# Swap by swap through a minibinder for an Rrf2 family regulator

The target was a bacterial Rrf2 family transcriptional regulator, or possibly one domain of it.

Target sequence: MTTSTRFAVAVHILTGLAVHENVPLTSEIISRSASTNPSVIRRIMSTLNEAGFSHSQLGKGGGALLAKPADQITLLDVFRAVETASIFALHRTAPDVGCAIGKYIQPILQEKMDIATAALELELSKVTIADIAAQIEESGRVCPDLIASLNKTRV

Starting minibinder sequence: PSLYVIIFVRRSIRYVKSVPRRERELIERVREALRRSGGGRRARAAAELRIADIRETARRKILGRARRVAKVVAEEGEPEIAREILRIALEIVS

This is the structural model for those sequences.
């Protein structure tokens, strides 16, 4: 699995829920924002619900809401919830142990792959959904719905 | 100040308050992993580097947000308050 967008879309969903605090977001709204098919959005939302990051409010005016504070959801938490395949994989069949390469390659390579995986996991664990929401706001790319809401409340 | 500024400042305070708690959680994870490894010399050195990185990341998050708040406050015509915000943030992370 080398080109999955599940992680990026999951983060997009949760960030949207964090930015639009207490406003249920439908799969249709999220689909437009992420330029992603609504059925894919619904599948990923189901995964996020099962992981305890979001919950669905049913009925008219319903949609998805955060189930826990955005500062308690790391990118690593999201990665583990939506990605089922390991980043690396070793040989499908055990190498020939009668050859020095075949005998020793897997333990040596596994050690290097473990180091790389740990570094990736550390970096993902340092970033929360709240961090991403904050950086979006700091970039000056304020969500149009927030701007519209602010203008309406000033009437 | 405008409603946007009020909401931005309120969200910024909430964000900044969350950073030290997350920092403590990450450091505890590193220390727990070190305990499970038996605490050898190489493992302790690696843990110290990880903890230093976690602390620097937390410092950067607080200062980054403080700089954004100070910029907004200065643009609202309060440059003296903006400078004080930056001074306080630097003291907090020192």
């Amino acid at each position: 699995m080398t080109t999955s967008t599940r992680f990026a879309v999951a983060v997009h969903i949760l960030t949207g829920l964090a930015v639009h605090e207490n406003v249920p977001l439908t799969s249709e709204i999220i689909s437009r924002s992420a330029s992603t098919n609504p059925s894919v959005i619904r599948r990923i939302m189901s995964t996020l619900n099962e992981a305890g990051f979001s919950h669905s409010q049913l009925g008219k005016g319903g949609g998805a809401l955060l189930a826990k504070p955005a500062d308690q959801i790391t990118l690593l938490d999201v990665f583990r919830a939506v990605e089922t395949a390991s980043i690396f994989a070793l040989h499908r069949t055990a190498p020939d142990v009668g050859c020095a390469i075949g005998k020793y390659i897997q333990p040596i390579l596994q050690e290097k792959m473990d180091i790389a995986t740990a570094a990736l996991e550390l970096e993902l664990s340092k970033v929360t959904i709240a961090d991403i929401a904050a950086q979006i706001e700091e970039s000056g790319r304020v969500c149009p719905d927030l701007i519209a809401s602010l203008n309406k409340t000033r009437v | 100040p405008s409603l946007y500024v009020i909401i931005f400042v309120r969200r910024s305070i909430r964000y900044v308050k969350s950073v030290p708690r997350r920092e403590r959680e990450l450091i505890e994870r590193v220390r727990e992993a070190l305990r499970r490894s038996g605490g050898g010399r190489r493992a302790r050195a690696a843990a110290e580097l990880r903890i230093a990185d976690i602390r620097e990341t937390a410092r950067r998050k607080i200062l980054g947000r403080a700089r954004r708040v100070a910029k907004v406050v200065a643009e609202e015509g309060e440059p003296e308050i903006a400078r004080e915000i930056l001074r306080i943030a630097l003291e907090i992370v020192s």

All structures here were predicted, and all effects on binding were computed from those models rather than measured.

## 1. R65S

R65S appeared to raise predicted affinity above that of the starting design. With arginine at this position in the binder's second helix, the complex could not be modelled reliably, so there were no old contacts to compare. The new serine made no consistent contact with the target in this model. Removing a long, charged side chain may have given the helix room to settle, but that is only an inference. This variant became the template, the design on which further swaps were made.

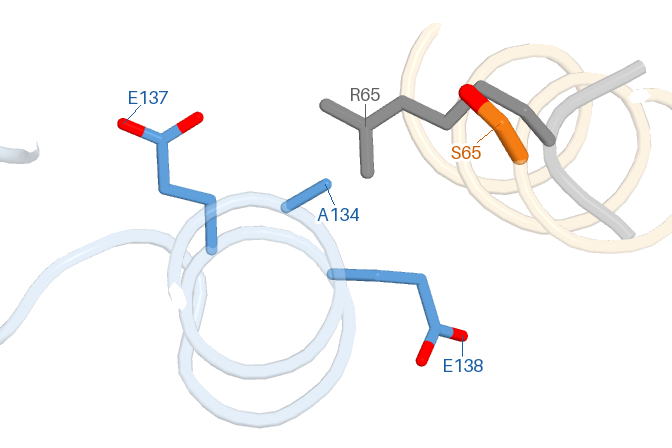
R65S near target residues A134, E137 and E138, with the old side chain in gray, the new one in orange and the target's residues in blue. These views use one predicted model apiece and draw its polar contacts as dashes; the text follows the consensus of the predictions, so the two can differ.

## 2. R11K

The R11K variant was compared with the template, and its predicted binding was judged better. In the first helix, binder R11 had hydrogen-bonded to the backbone of target V19 and formed salt bridges with target E21 and E137. Lysine kept the bond to V19 and the bridge to E137, but gave up E21.

Losing a salt bridge does not explain an improvement. Possibly lysine's compact amine fitted between these target residues more easily than arginine's broad guanidinium group, while supplying the same charge. K11 was carried forward.

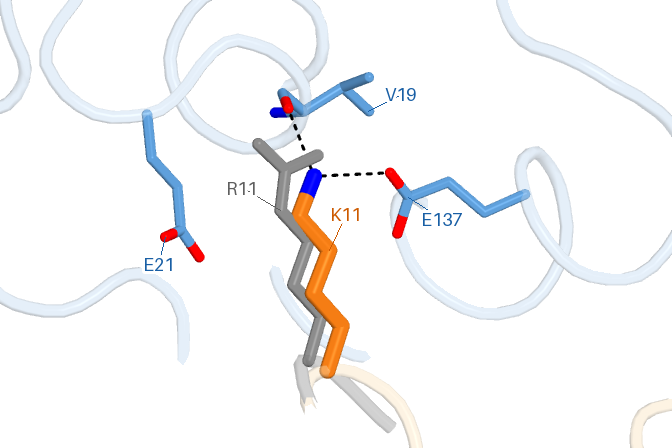
R11K with target residues V19, E21 and E137.

## 3. A45E

Next to the template, the A45E variant was predicted to bind far worse. Neither alanine nor glutamate at this position in the second helix held a contact with the target, so the contacts offered no explanation. Trading a small, helix-favoring residue for a larger acidic one could have disturbed the binder's own packing or charge balance. The template kept A45.

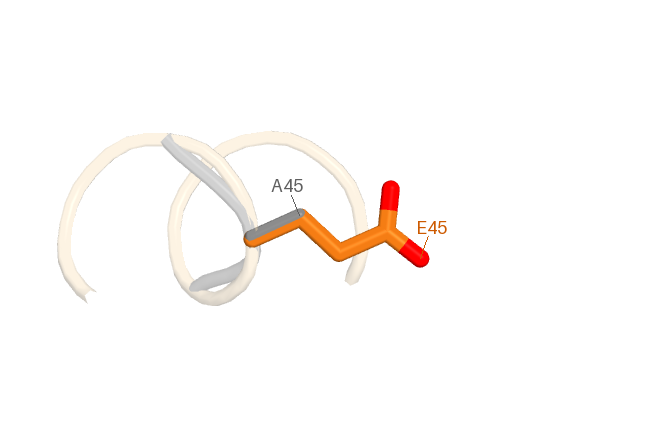
A45E, with the old binder laid onto the new pose and no target residue near enough to draw.

## 4. Y15H

In the predictions, the Y15H variant seemed to bind much less strongly than the template. Y15, in the binder's first helix, had rested against target A130, D131 and A134 and hydrogen-bonded to D131. Histidine lay against the same helical patch, but the hydrogen bond was gone.

Tyrosine suits such a site because its ring can cover small alanine side chains while its hydroxyl donates to a carboxylate. The shorter histidine probably could not do both from this backbone position. Y15 stayed.

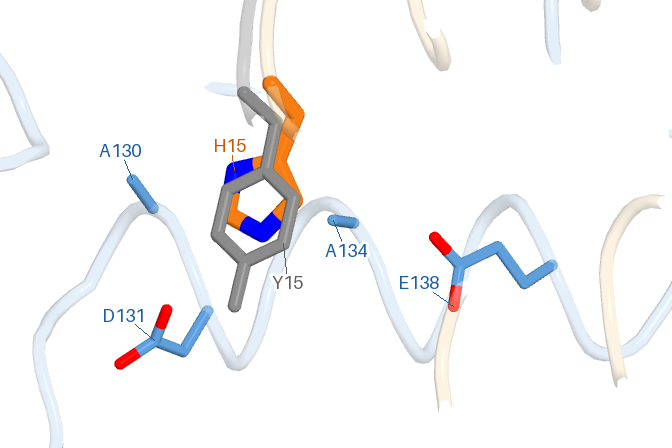
Y15H with target residues A130, D131, A134 and E138.

## 5. F8N

F8N appeared to leave predicted affinity far lower. The ring of F8, in the binder's first helix, had leaned on target E137 and E138, whereas asparagine found no lasting partner. The binder also shifted on the target. Binder Y4 gained a hydrogen bond to target R141, and binder R22 gained one to the backbone of target S125. Meanwhile, target E138 lost both its packing with binder V69 and a hydrogen bond that binder S65 made in the current template.

Glutamate has a hydrocarbon stem that a nonpolar side chain can cover, and the small, polar asparagine was probably ill suited to that job. The swap was dropped.

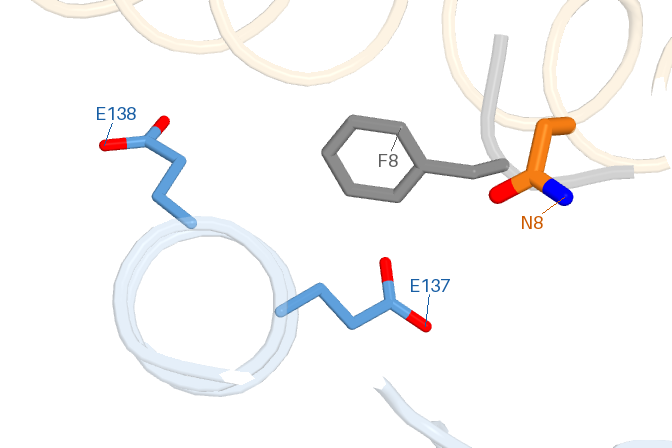
F8N with target residues E137 and E138.

## 6. R68G and V72I

The variant carrying R68G and V72I was assessed against the template, and its predicted binding came out about equivalent. Both swaps were in the second helix. Binder R68 had lain against target Q135 and E138 and formed a salt bridge with E138, all of which disappeared with glycine. At binder position 72, valine had only grazed E138, while the larger isoleucine packed against it.

A loss at one position may have cancelled a gain at the other, although this variant alone could not separate them. The template was unchanged.

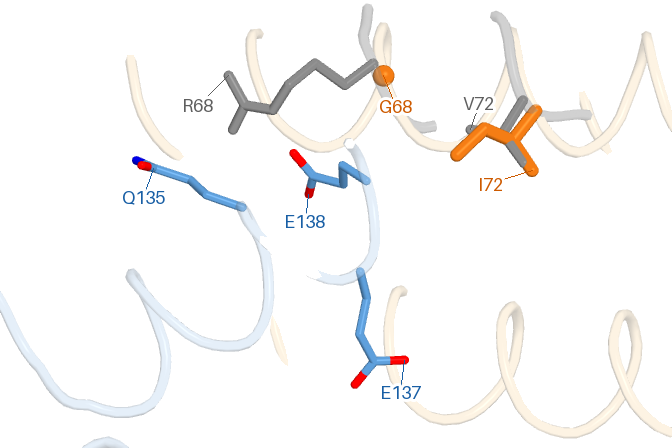
R68G and V72I with target residues Q135, E137 and E138.

## 7. F8Y and R68H

Beside the template, the variant with F8Y and R68H was expected to bind far worse. It had no reliable modelled placement, so no new contacts could be read. In the template, binder F8 had covered target E137 and E138, and binder R68 had engaged target Q135 and E138.

Tyrosine added a hydroxyl to a nonpolar ring, while histidine offered less reach than arginine and little of its charge. Either swap, or the combination, could have been responsible, and neither was kept.

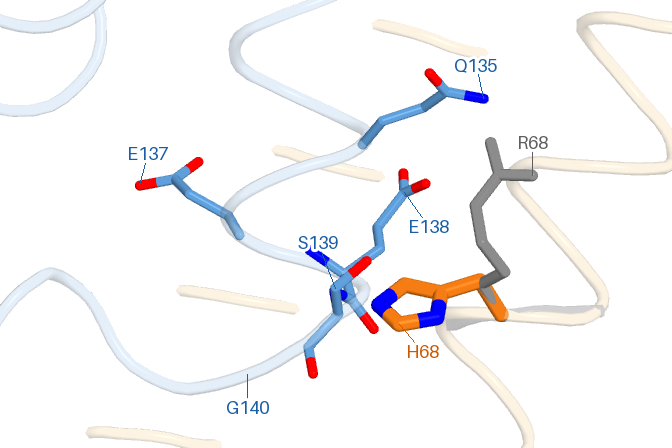
R68H, with the variant laid onto the earlier design's pose beside target residues Q135, E137, E138, S139 and G140.

## 8. S65N

As modelled, the S65N variant seemed to bind less strongly than the template. S65, in the binder's second helix, had hydrogen-bonded to target E138. Asparagine kept such a bond and added packing against E138, but binder V69, a helical turn away, lost its own contact with that glutamate.

The larger side chain may have crowded a spot shared with its neighbors, which would also fit the earlier preference for serine over arginine. S65 was retained.

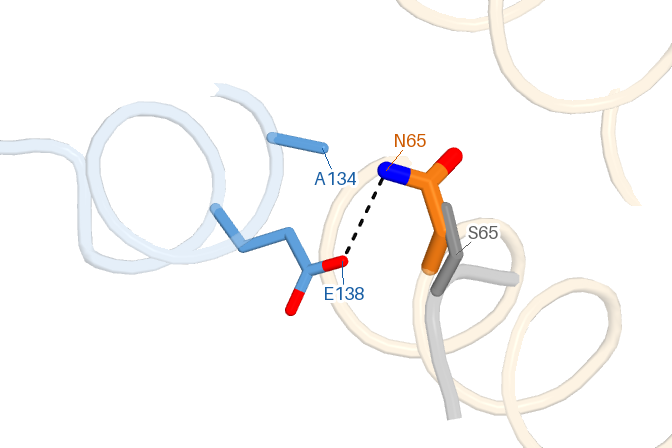
S65N with target residues A134 and E138.

## 9. V72I

V72I on its own appeared to leave predicted affinity higher. As before, isoleucine turned a glancing contact between the binder's second helix and target E138 into proper packing, presumably because its extra carbon closed a small gap.

This also helped to interpret variant 6. Since V72I was beneficial alone and roughly neutral when paired with R68G, the glycine had probably cost about as much as the isoleucine gained. I72 joined the template.

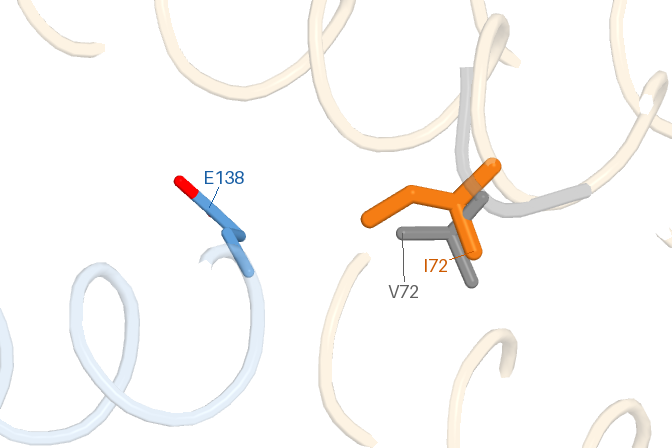
V72I with target residue E138.

## 10. F8L and P20A

The variant combining F8L and P20A was weighed against the template, and its predicted binding was judged better. Both positions were in the first helix. Binder F8 had packed against target E137 in this template, whereas leucine only brushed E137 and E138. Neither proline nor alanine at binder position 20 had a persistent target contact. Elsewhere, binder R68 picked up packing against target Q135, and binder K11 lost its hydrogen bond to the backbone of target V19.

These contacts did not clearly account for the gain. Proline lacks the backbone NH used in helical hydrogen bonding, so alanine may have steadied the helix, while leucine kept position 8 nonpolar. Neither swap was tested alone, and both went forward together.

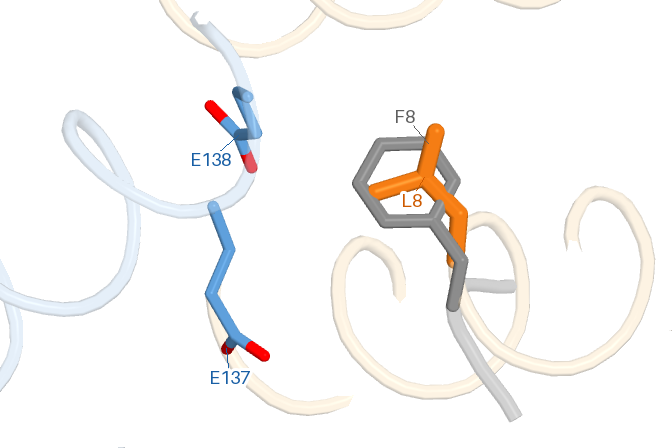
F8L with target residues E137 and E138.

## 11. T57I

Next to the template, the T57I variant was predicted to bind about equally well. T57, in the binder's second helix, had just reached target K126, and isoleucine made fuller contact with it. A nonpolar side chain can lie along lysine's hydrocarbon stem, but the added packing brought no evident benefit here. The template kept T57.

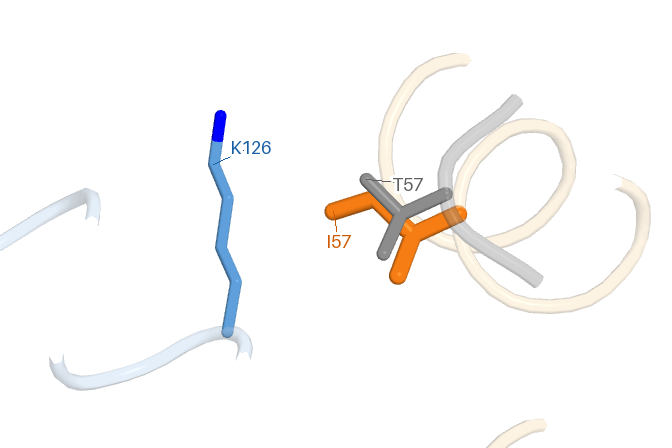
T57I with target residue K126.

## 12. Y15M

The Y15M variant seemed, by prediction, to bind much less strongly than the template. Tyrosine's packing across target A130, D131 and A134 dwindled to light contact with D131 and A134, and its hydrogen bond to D131 vanished. Binder S18 gained a hydrogen bond to target D71 and binder T57 settled against target K126, but these did not compensate.

Both histidine and methionine had now lost the bond to D131 and fared badly. That suggested this first-helix site depended on tyrosine's combination of a flat ring and a well-placed hydroxyl. Y15 stayed again.

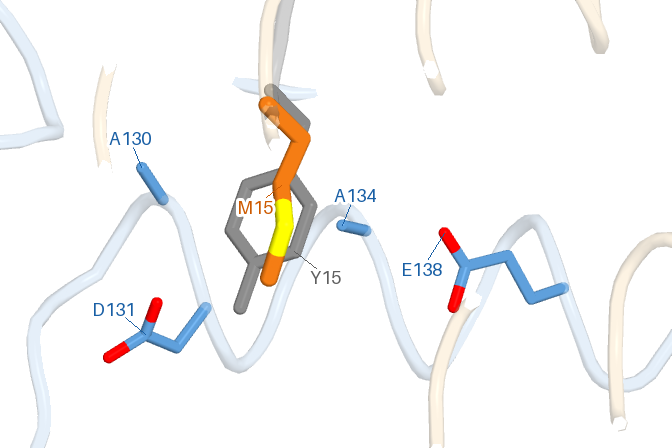
Y15M with target residues A130, D131, A134 and E138.

## 13. R29E and T57I

Together, R29E and T57I appeared to leave predicted affinity far lower. Binder position 29, in the first helix, made no regular target contact as either arginine or glutamate. In the second helix, binder I57 again lay against target K126, and the binder as a whole moved on the target.

Because T57I alone had been about neutral on the same template, the charge reversal at position 29 was the likelier cause. It may have upset interactions within the binder or its overall electrostatics, though the contacts did not show how. Both swaps were discarded.

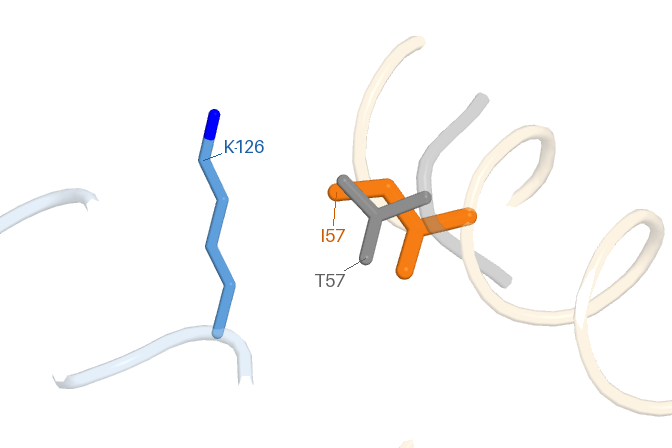
T57I in the double variant, with target residue K126.

## 14. R42E

When the R42E variant was compared with the template, its predicted binding was judged far worse. R42, in the binder's second helix, had held no stable contact with the target, yet with glutamate there the complex could no longer be modelled with confidence.

No lost contact of R42 explained this. Like A45E and R29E, the swap made the binder less positive, which could be unfavorable against a site rich in glutamate and aspartate. An effect on the binder's fold was also plausible. R42 was kept.

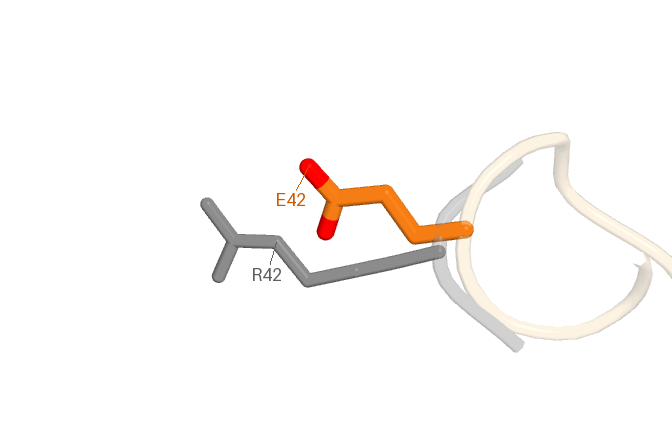
R42E, with the variant laid onto the earlier design's pose and no target residue near enough to draw.

## 15. L8R and K11Q

Relative to the template, the variant with L8R and K11Q was computed to bind far worse. In the first helix, binder L8 had lightly touched target E137 and E138, and arginine instead hydrogen-bonded to the backbone of E137. Binder K11 had formed a salt bridge with E137, which the neutral glutamine merely skimmed.

The new hydrogen bond may have been poor compensation for the lost charge pair, or position 8 may have needed to stay nonpolar. The two effects could not be separated, and the template stood.

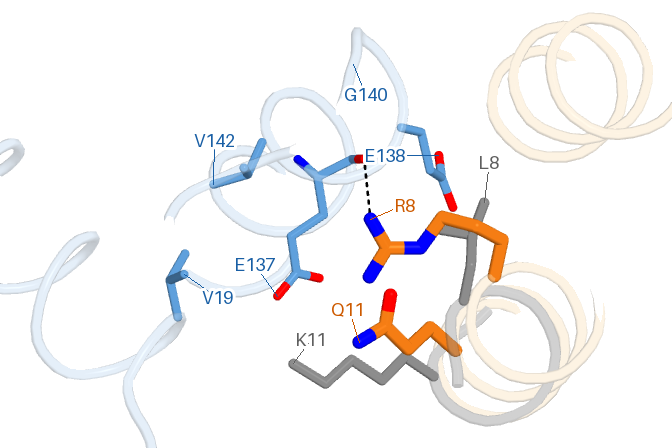
L8R and K11Q with target residues V19, E137, E138, G140 and V142.

## 16. R68Y

The predictions suggested that the R68Y variant bound much less strongly than the template. From the second helix, binder R68 had supplied packing against target Q135 and E138 as well as a salt bridge to E138. With tyrosine, no trustworthy arrangement of the complex emerged.

A rigid, neutral ring probably could not reproduce arginine's flexible reach and positive tip. That reading also fitted the glycine and histidine variants, although each of those had carried a second swap. R68 remained.

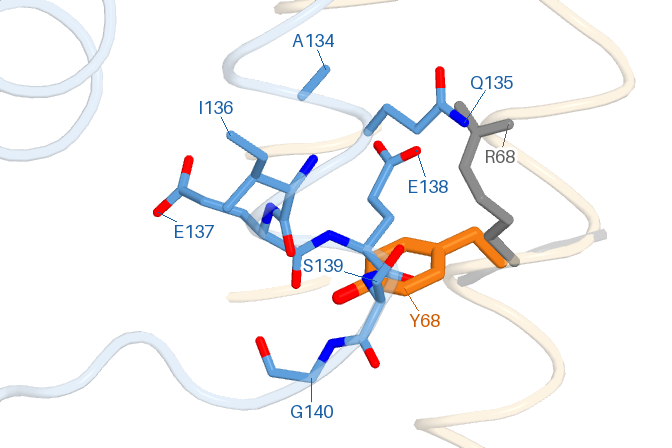
R68Y, with the variant laid onto the earlier design's pose beside target residues A134 through G140.

## 17. R10A

R10A appeared to lower predicted affinity sharply. R10, in the binder's first helix, had no consistent target partner, but the alanine variant could not be placed reliably on the target. The contacts left this unexplained. The arginine may have supported the binder's structure or contributed long-range attraction to the acidic site. The swap was not adopted.

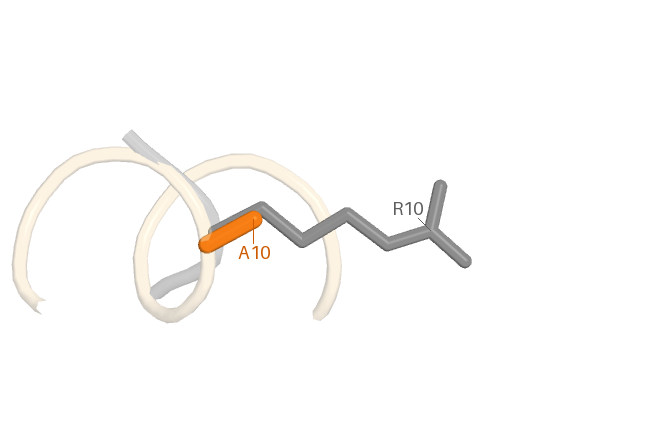
R10A, with the variant laid onto the earlier design's pose and no target residue near enough to draw.

## The final design and what the predictions favored

The best design was variant 10, which carried F8L, R11K, P20A, R65S and V72I. It was predicted to bind far better than the starting design, and its interface was modelled with confidence.

Final sequence: PSLYVIILVRKSIRYVKSVARRERELIERVREALRRSGGGRRARAAAELRIADIRETARRKILGSARRVAKIVAEEGEPEIAREILRIALEIVS

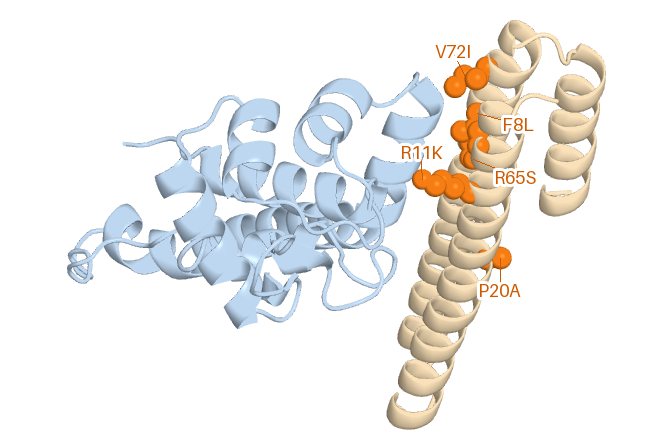
The whole final complex, with the target in pale blue, the binder in pale orange and the side chains that differ from the start as orange spheres.

The predictions favored a binder that met this largely acidic site with positive side chains. Binder K11, R14, R21, K61 and R68 formed salt bridges with target E137, E21, D71, D131 and E138, respectively. The target's basic K126 and R141 were matched by binder D53 and E76. Binder Y4, S18 and R22 added packing against target R141, D71 and T128, in that order. Of these binder positions, only 11 and 68 were varied, with lysine and arginine respectively faring best.

Two patches called for particular shapes. Over target A130, D131 and A134, the models favored tyrosine at binder position 15, able both to pack and to hydrogen-bond. Around target E137 and E138, they favored a small serine at binder position 65, a long arginine at 68 and isoleucine over valine at 72, with binder V69 packing alongside. Every template also kept a nonpolar residue at position 8.

The predictions argued against replacing binder Y15 or R68, enlarging S65 or putting asparagine at position 8. They also disfavored making the binder less positive even outside the contact surface, as in the variants changed at positions 10, 29, 42 and 45. An added contact was not enough to justify a swap, since several variants gained one while predicted binding stayed level or fell.